Mutating an antibody Fv against an acylphosphatase

The target is an acylphosphatase from Hyphomicrobiales: MSTPRPVSVRLVFRGRDLGAGFAAFAAERLARYALDGRVVATGPSEVAVEAAGHPALVDMLEVGCSIGPLDAVVLDVERRDGPA

The starting design pairs a heavy and a light variable domain: VH: EVQLVESGGGLVQPGGSLRLSCAASGFDLYYAWIHWVRQAPGKGLEWVASIRSVLGAISYADSVKGRFTISADTSKNTAYLQMNSLRAEDTAVYYCARSVMGRFDYWGQGTLVTVSS VL: DIQMTQSPSSLSASVGDRVTITCRASQSIDDNLAWYQQKPGKAPKLLIYSADLLESGVPSRFSGSRSGTDFTLTISSLQPEDFATYYCQQNYESPVTFGQGTKVEIK

Here is the predicted structure of the unmutated complex.
């Protein structure tokens, strides 16, 4: 099998000072990795993202957003896998 | 704000050609899935073609394969549908739509294509 | 290809009624189903995605549910602006396919 099946996820990042800056960070990563998806909810303590694509790139999105931009503090991430 | 604006519809004879345009604004078309979905008068919705420029991904419905070509000019943030060898059954309102994870979250207003003698 | 069969083809109901529209997939599609509203002369509008998630800006009287390959759109209290045709759509596999539509008329 030369191409892994795409995966889909819903990721909820919780922490402090998230907001529009974190949402923009997540959106840029989605585009950078050519993942299908969007930021579905934006708040100062919670940002939700949906994404689909190559499983390694979805994992990279999750890790990258868990680290986040310098002005945000991510304390928790909830991941729910969707249908392949 | 996200907008999609179709143009290029009209009356054409069977065997003729038309080119539809879909001007996008409020997002970068390069990264997006863009689709053409059509609706014959009084009928339901039928997916026609899809493009995602960042992946070089293109697909067509069997009913149009070989006759229609979807393309994009990302410098103009515009997608196109070149329709050749048109048939009466291609008569429809043609919508341009964006999708996220397989569902169509934004649609244009549509452009009418009538194929008639 | 996956066929999406809607029922009923049309219905009439009064303002305030609970309205239910059903969509059946010809095979398992997991939760890969969306619902759209289309008013005459307008493009479709996304209401529900992933079977039961409400799109932003859609009134909470709309809800979706799934039982196996049967999917239901419910309008808990029908409003005059809900006069429209409703379509389901699967995105489990290519080609993307739509149900044939359900026309809801207000008495």
């Amino acid at each position: 099998m030369s191409t892994p099946r795409p995966v889909s996820v819903r990721l909820v990042f919780r922490g402090r000072d998230l907001g529009a800056g974190f949402a923009a960070f997540a959106a840029e990563r989605l585009a950078r990795y050519a993942l299908d998806g969007r930021v579905v909810a934006t708040g100062p303590s919670e940002v939700a993202v949906e994404a689909a694509g190559h499983p390694a790139l979805v994992d990279m999105l999750e890790v990258g957003c868990s680290i986040g931009p310098l002005d945000a503090v991510v304390l928790d991430v909830e991941r729910r896998d969707g249908p392949a | 704000e996200v907008q999609l604006v179709e143009s290029g519809g009209g009356l054409v004879q069977p065997g003729g050609s038309l080119r539809l345009s879909c001007a996008a604004s409020g997002f970068d078309l390069y990264y997006a899935w863009i689709h053409w979905v059509r609706q014959a008068p009084g009928k339901g919705l039928e997916w026609v073609a899809s493009i995602r420029s960042v992946l070089g991904a293109i697909s067509y419905a069997d009913s149009v394969k070989g006759r229609f070509t979807i393309s994009a000019d990302t410098s103009k943030n515009t997608a196109y549908l070149q329709m050749n060898s048109l048939r009466a059954e291609d008569t429809a309102v043609y919508y341009c739509a964006r999708s996220v994870m397989g569902r169509f979250d934004y649609w244009g207003q549509g452009t009418l294509v009538t194929v008639s003698s | 290809d996956i066929q999406m069969t809607q029922s009923p083809s049309s219905l009439s109901a009064s303002v305030g009624d609970r309205v239910t529209i059903t969509c059946r997939a010809s095979q398992s599609i997991d939760d890969n189903l969306a619902w759209y509203q289309q008013k005459p002369g307008k493009a479709p509008k996304l209401l529900i995605y992933s079977a039961d998630l409400l799109e932003s800006g859609v009134p909470s009287r709309f809800s979706g549910s799934r039982s196996g390959t049967d999917f239901t759109l419910t309008i808990s209290s029908l409003q005059p602006e809900d006069f429209a045709t409703y379509y389901c759509q699967q995105n489990y596999e290519s080609p993307v396919t739509f149900g044939q539509g359900t026309k809801v008329e207000i008495k």

Residues are numbered sequentially along each chain. Every structure and binding outcome here is computed, with no affinity measurement behind it.

CDR-H3 lies against the target's strands. Heavy Met101 makes a backbone hydrogen bond to target Asp36 and packs against Asp36, Gly37, Glu50, Ala51 and Ala52, while heavy Val100 covers Gly37 and Arg38. Salt bridges join heavy Arg103 to target Glu50 and light Glu55 to target Arg38. Heavy Tyr31 rests on the target's helical Ala31, heavy Val54 touches its Ala34, and heavy Arg52 hydrogen-bonds to the backbone of its Ala34 and Leu35. Light Asp30 meets target Pro83. Each design below is built on, and compared with, the current lead, initially this one.

Design 1. The light Y49R variant is predicted to bind about as strongly as the start. This framework tyrosine only grazes target Arg10, Arg38, Val40 and Glu50. Arginine packs against Val40 and forms a salt bridge with Glu50, but also approaches both target arginines, so attraction and repulsion may cancel. The lead is unchanged.

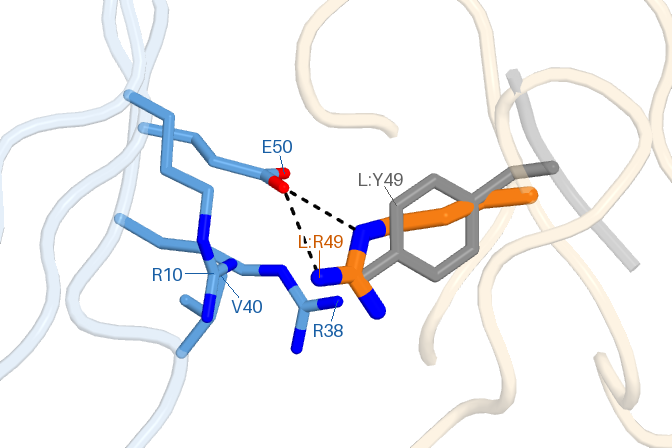
Light Y49R beside target Arg10, Arg38, Val40 and Glu50, with the old side chain gray, the new one orange and target residues blue. Only one of the repeated predictions is pictured each time, with dashes for its possible hydrogen bonds; the description keeps to bonds found in a majority of the models.

Design 2. The binder is changed by heavy Y31H and light Y49F, with no net effect predicted on binding. Histidine in CDR-H1 rests on target Ala31 as tyrosine does, and phenylalanine still brushes target Arg38 and Glu50. Neither tyrosine hydroxyl seems important in this setting, and neither mutation is kept.

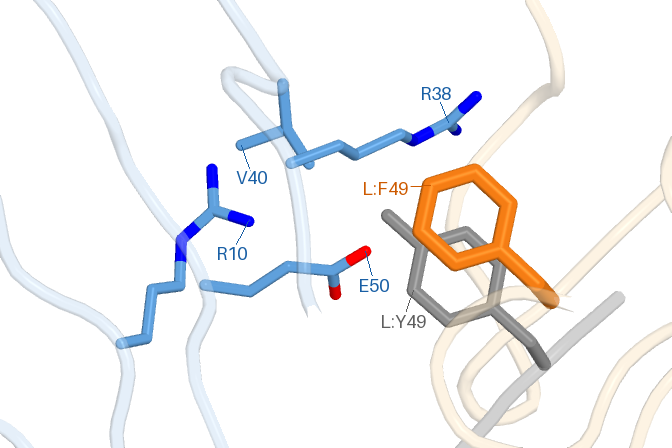
Light Y49F with target Arg10, Arg38, Val40 and Glu50.

Design 3. For binding, heavy R103S with light D30T is predicted to be severely detrimental. Serine gives up the salt bridge to target Glu50, and threonine alters the CDR-L1 residue touching target Pro83. The variant cannot be placed reliably on the target, so its contacts are unknown and neither mutation can be singled out. Both are dropped.

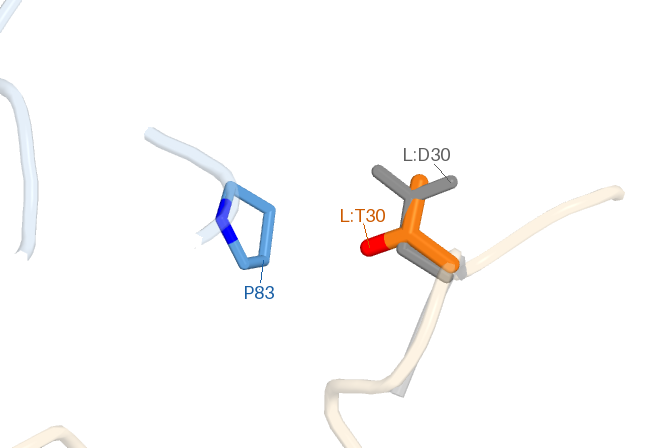
Light D30T with target Pro83.

Design 4. There is reason to expect that light D30S with light Y49D makes binding much weaker. No trustworthy bound arrangement emerges. Aspartate at 49 could be repelled by target Glu50, but the contact of light Asp30 with target Pro83 is also at stake, so the cause stays open. The lead stands.

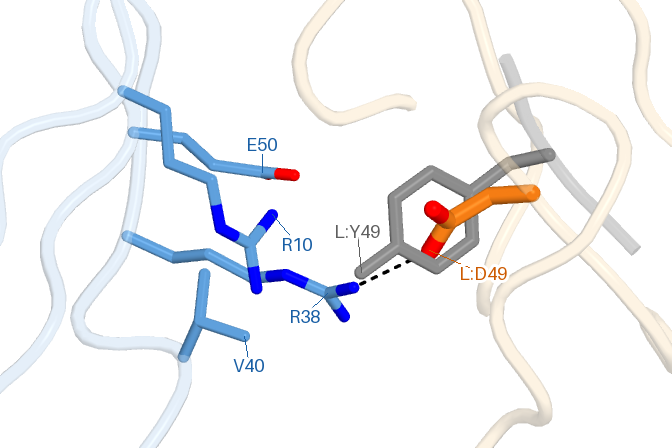
Light Y49D with target Arg10, Arg38, Val40 and Glu50.

Design 5. The heavy Y31T variant is expected to bind about as strongly as the lead, and is set aside. The smaller threonine only just reaches target Ala31, which suggests that the ring's packing on this helix contributes little.

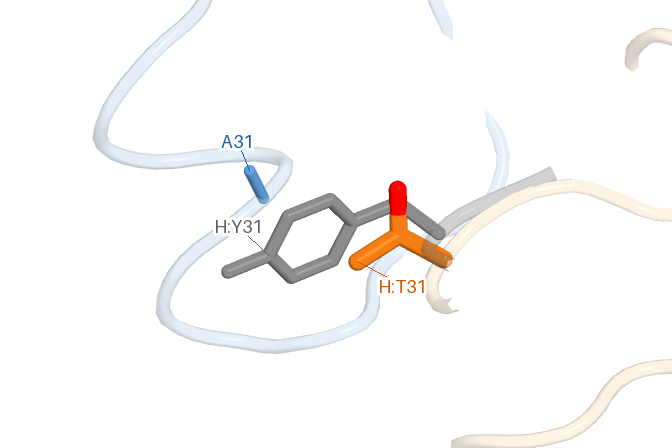
Heavy Y31T with target Ala31.

Design 6. Light E55W is introduced in CDR-L2, and binding is expected to stay about level. The salt bridge to target Arg38 gives way to tryptophan packing on the same residue. Aromatic rings pair well with arginine's flat, charged end, so one interaction may replace the other. Glutamate stays.

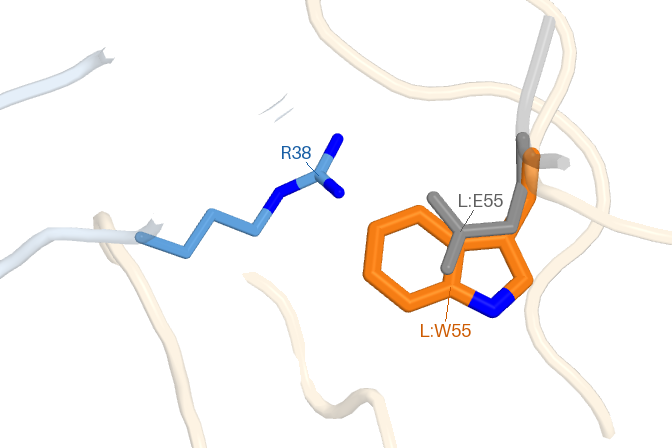
Light E55W with target Arg38.

Design 7. Heavy V100Y is computed to be very harmful to binding. Valine sits on target Gly37 and Arg38, whereas the tyrosine variant has no dependable placement. Packing over a glycine brings a side chain close to the backbone, probably leaving too little room for a large ring. Valine stays.

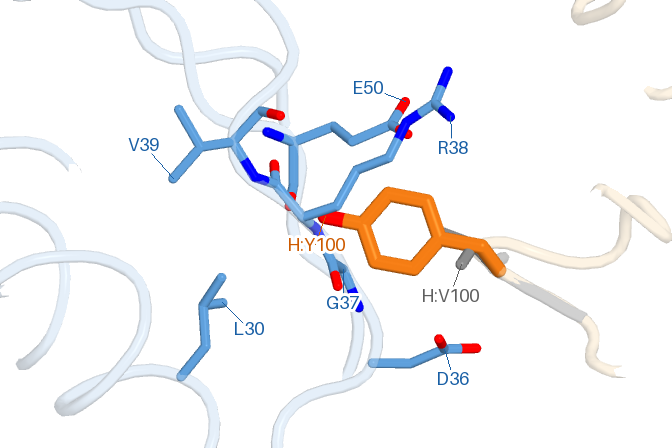
Heavy V100Y, laid onto the earlier design's pose, with target Asp36, Gly37, Arg38 and Glu50.

Design 8. We can expect heavy R103Y with light D31G to make binding neither stronger nor weaker. Tyrosine makes no lasting contact, so both the salt bridge to target Glu50 and the likely repulsion from target Arg38 disappear. Glycine, like the aspartate, barely reaches the target's C-terminal end. Meanwhile light Tyr49 hydrogen-bonds to Glu50 and light Asp30 gains contact with target Ala84, perhaps compensating. Heavy Arg103 thus looks replaceable here, though neither mutation is kept.

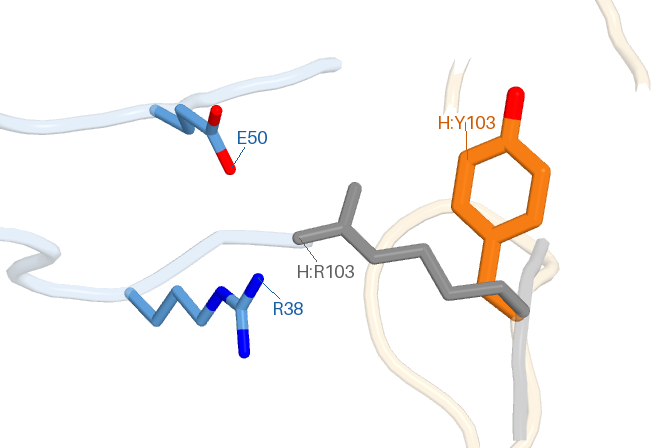
Heavy R103Y with target Arg38 and Glu50.

Design 9. The variant with light N32R and light E55R is predicted to bind far less strongly, and no convincing complex is found. Arginine at 55 would turn a salt bridge with target Arg38 into repulsion, while arginine at 32 adds bulk where asparagine skims target Pro83. Either could be responsible, and both are discarded.

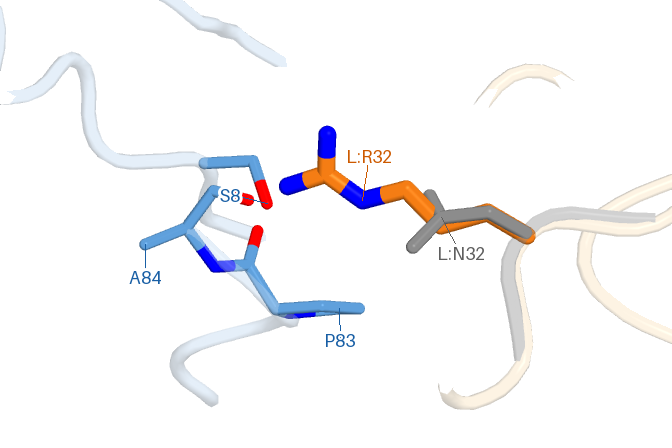
Light N32R, laid onto the earlier design's pose, with target Ser8, Pro83 and Ala84.

Design 10. The binder receives heavy M101I and light V96P, and the predicted result is enhanced binding. Isoleucine keeps methionine's backbone hydrogen bond to target Asp36 and the same packing partners. Position 96, in CDR-L3, has no stable target contact before or after. The contacts do not explain the gain, although either less flexible residue might steady its loop. This pair becomes the current lead.

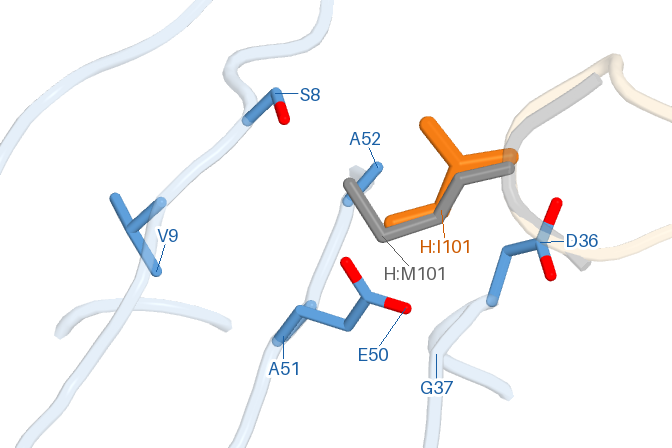
Heavy M101I with target Asp36, Gly37, Glu50, Ala51 and Ala52.

Design 11. For binding, heavy I101T is predicted to be highly detrimental, leaving no reliable bound structure. Threonine is branched like isoleucine, but smaller and polar. Since methionine and isoleucine both fit, the patch around target Gly37, Ala51 and Ala52 appears to need a sizeable hydrophobic side chain. Isoleucine stays.

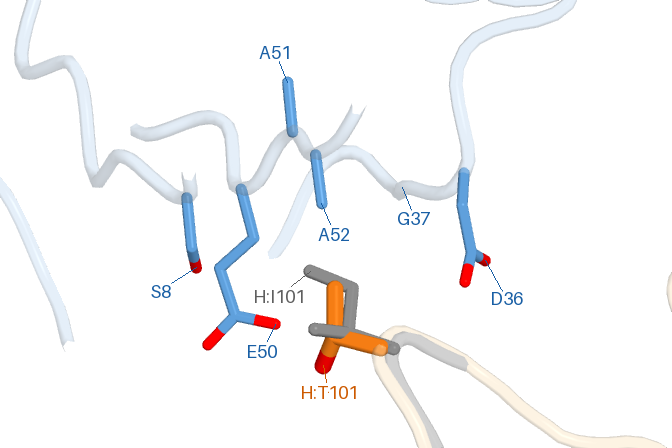
Heavy I101T with target Asp36, Gly37, Glu50, Ala51 and Ala52.

Design 12. There is reason to expect that heavy V54I with heavy D105E weakens binding. Isoleucine in CDR-H2 packs on target Ala34 as valine does. In CDR-H3, glutamate forms a salt bridge with target Arg38, which aspartate hardly reaches, but also nears target Glu50. That repulsion may outweigh the bridge, or the larger isoleucine may fit less well. Neither is kept.

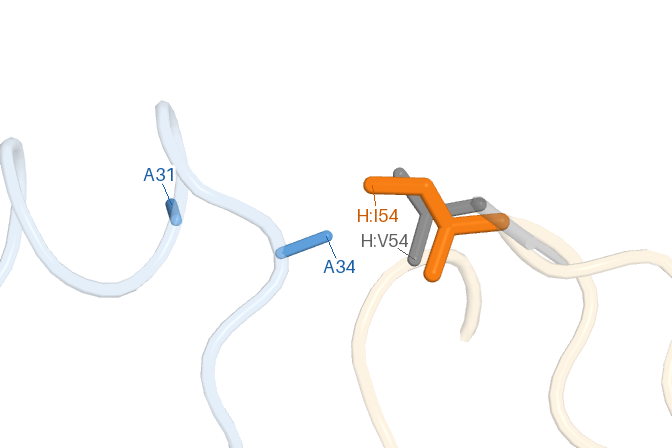
Heavy V54I with target Ala31 and Ala34.

Design 13. The variant with light S50F and light L53T is predicted to bind more strongly. Neither original CDR-L2 residue holds a target contact, nor does the threonine, but phenylalanine packs against target Pro83, a natural partner for an aromatic ring. Light Asp31 also settles onto Pro83, light Asp30 hydrogen-bonds to the backbone of target Ala84, and heavy Asp105 gains a salt bridge with target Arg38. Phenylalanine is a plausible cause, though untested alone. Both mutations join the current lead.

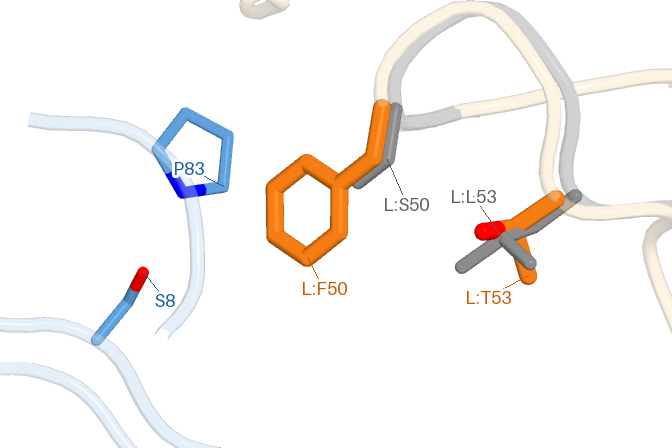
Light S50F and L53T with target Ser8 and Pro83.

Design 14. Light D31E and light Y92F are made together, and impaired binding is predicted. Glutamate holds target Pro83 more loosely than aspartate, and phenylalanine in CDR-L3 loses tyrosine's faint contacts with target Arg5 and Ala84. Light Asp30 and Asn32 also slip off Pro83, and Asp30 loses its hydrogen bond to Ala84. This loosening likely explains the decline, whichever mutation causes it. Both are dropped.

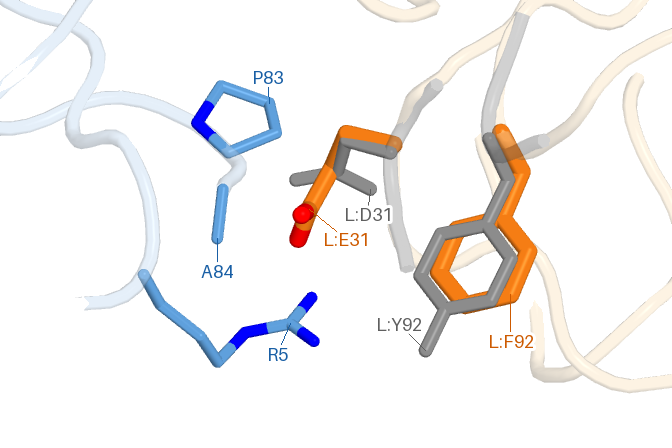
Light D31E and Y92F with target Arg5, Pro83 and Ala84.

Design 15. On the current lead, light Y49R is computed to be strongly detrimental, unlike in design 1. Light Tyr49 now packs on and hydrogen-bonds to target Glu50. Arginine substitutes a salt bridge but approaches target Arg38. Light Asp31 and Phe50 gain contacts with target Arg10, while light Asp30 and Asn32 lose their hydrogen bonds to target Ala84, and Asn32 leaves Pro83. The mutation seems to disturb a grip that the starting design lacks. Tyrosine stays.

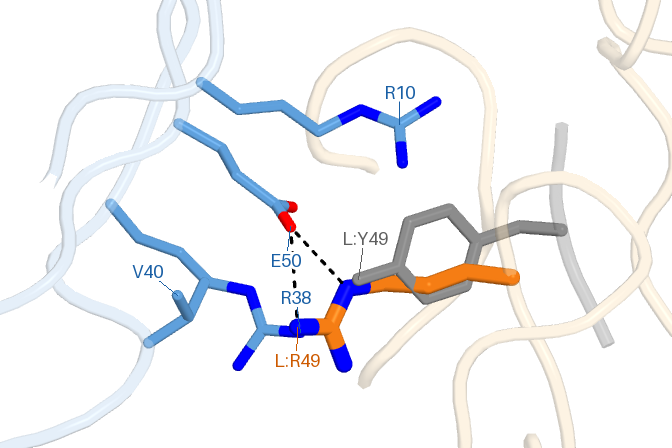
Light Y49R with target Arg10, Arg38, Val40 and Glu50.

Design 16. We can expect heavy A57D to make binding stronger. Neither alanine nor aspartate at this CDR-H2 position makes a lasting target contact, but nearby heavy Leu55 now packs on target Ala34. The effect may be indirect, through the loop's shape. This becomes the current lead.

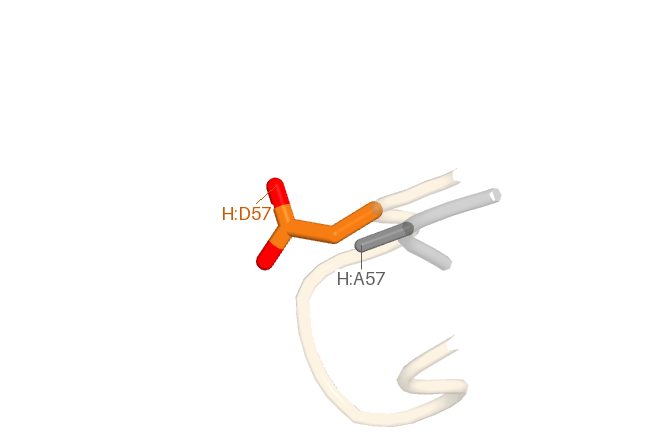
Heavy A57D, with no target residue close enough to be drawn.

The best design overall carries heavy A57D and M101I with light S50F, L53T and V96P. Its interface is modelled with confidence, and it is predicted to bind far more strongly than the start: VH: EVQLVESGGGLVQPGGSLRLSCAASGFDLYYAWIHWVRQAPGKGLEWVASIRSVLGDISYADSVKGRFTISADTSKNTAYLQMNSLRAEDTAVYYCARSVIGRFDYWGQGTLVTVSS VL: DIQMTQSPSSLSASVGDRVTITCRASQSIDDNLAWYQQKPGKAPKLLIYFADTLESGVPSRFSGSRSGTDFTLTISSLQPEDFATYYCQQNYESPPTFGQGTKVEIK

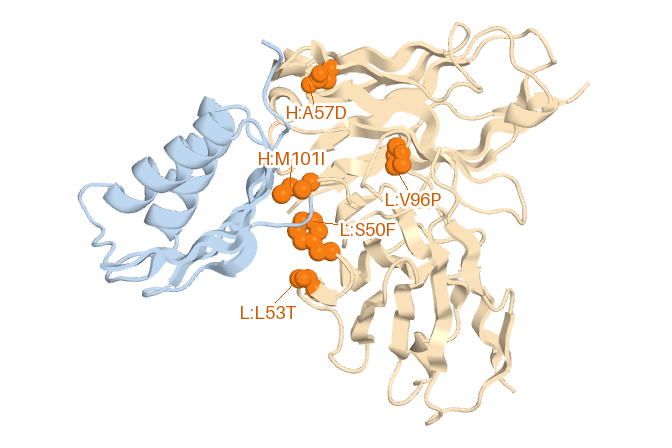
The final complex, with the target pale blue, the binder pale orange and side chains that differ from the start as orange spheres.

The predictions favor a hydrophobic center on the target's strands: compact valine at heavy 100 and a larger nonpolar residue such as isoleucine at heavy 101. They disfavor a bulky tyrosine at the former and a small, polar threonine at the latter. Around target Arg38 and Glu50, they favor tyrosine at light 49, aspartate at heavy 105 and glutamate or tryptophan at light 55. Added charges call for caution here, since a side chain attracted to one of these target residues can be repelled by the other.

At the edges, the favored design holds target Pro83 and Ala84 with light Phe50, Asp30, Asp31 and Asn32, and variants that loosen this hold are predicted to bind less well. On the other side, heavy Arg52 supplies hydrogen bonds to the target's backbone, while heavy Val54 and Leu55 cover its Ala34, with aspartate favored at heavy 57. Heavy 31, on the target's helix, appears tolerant of change.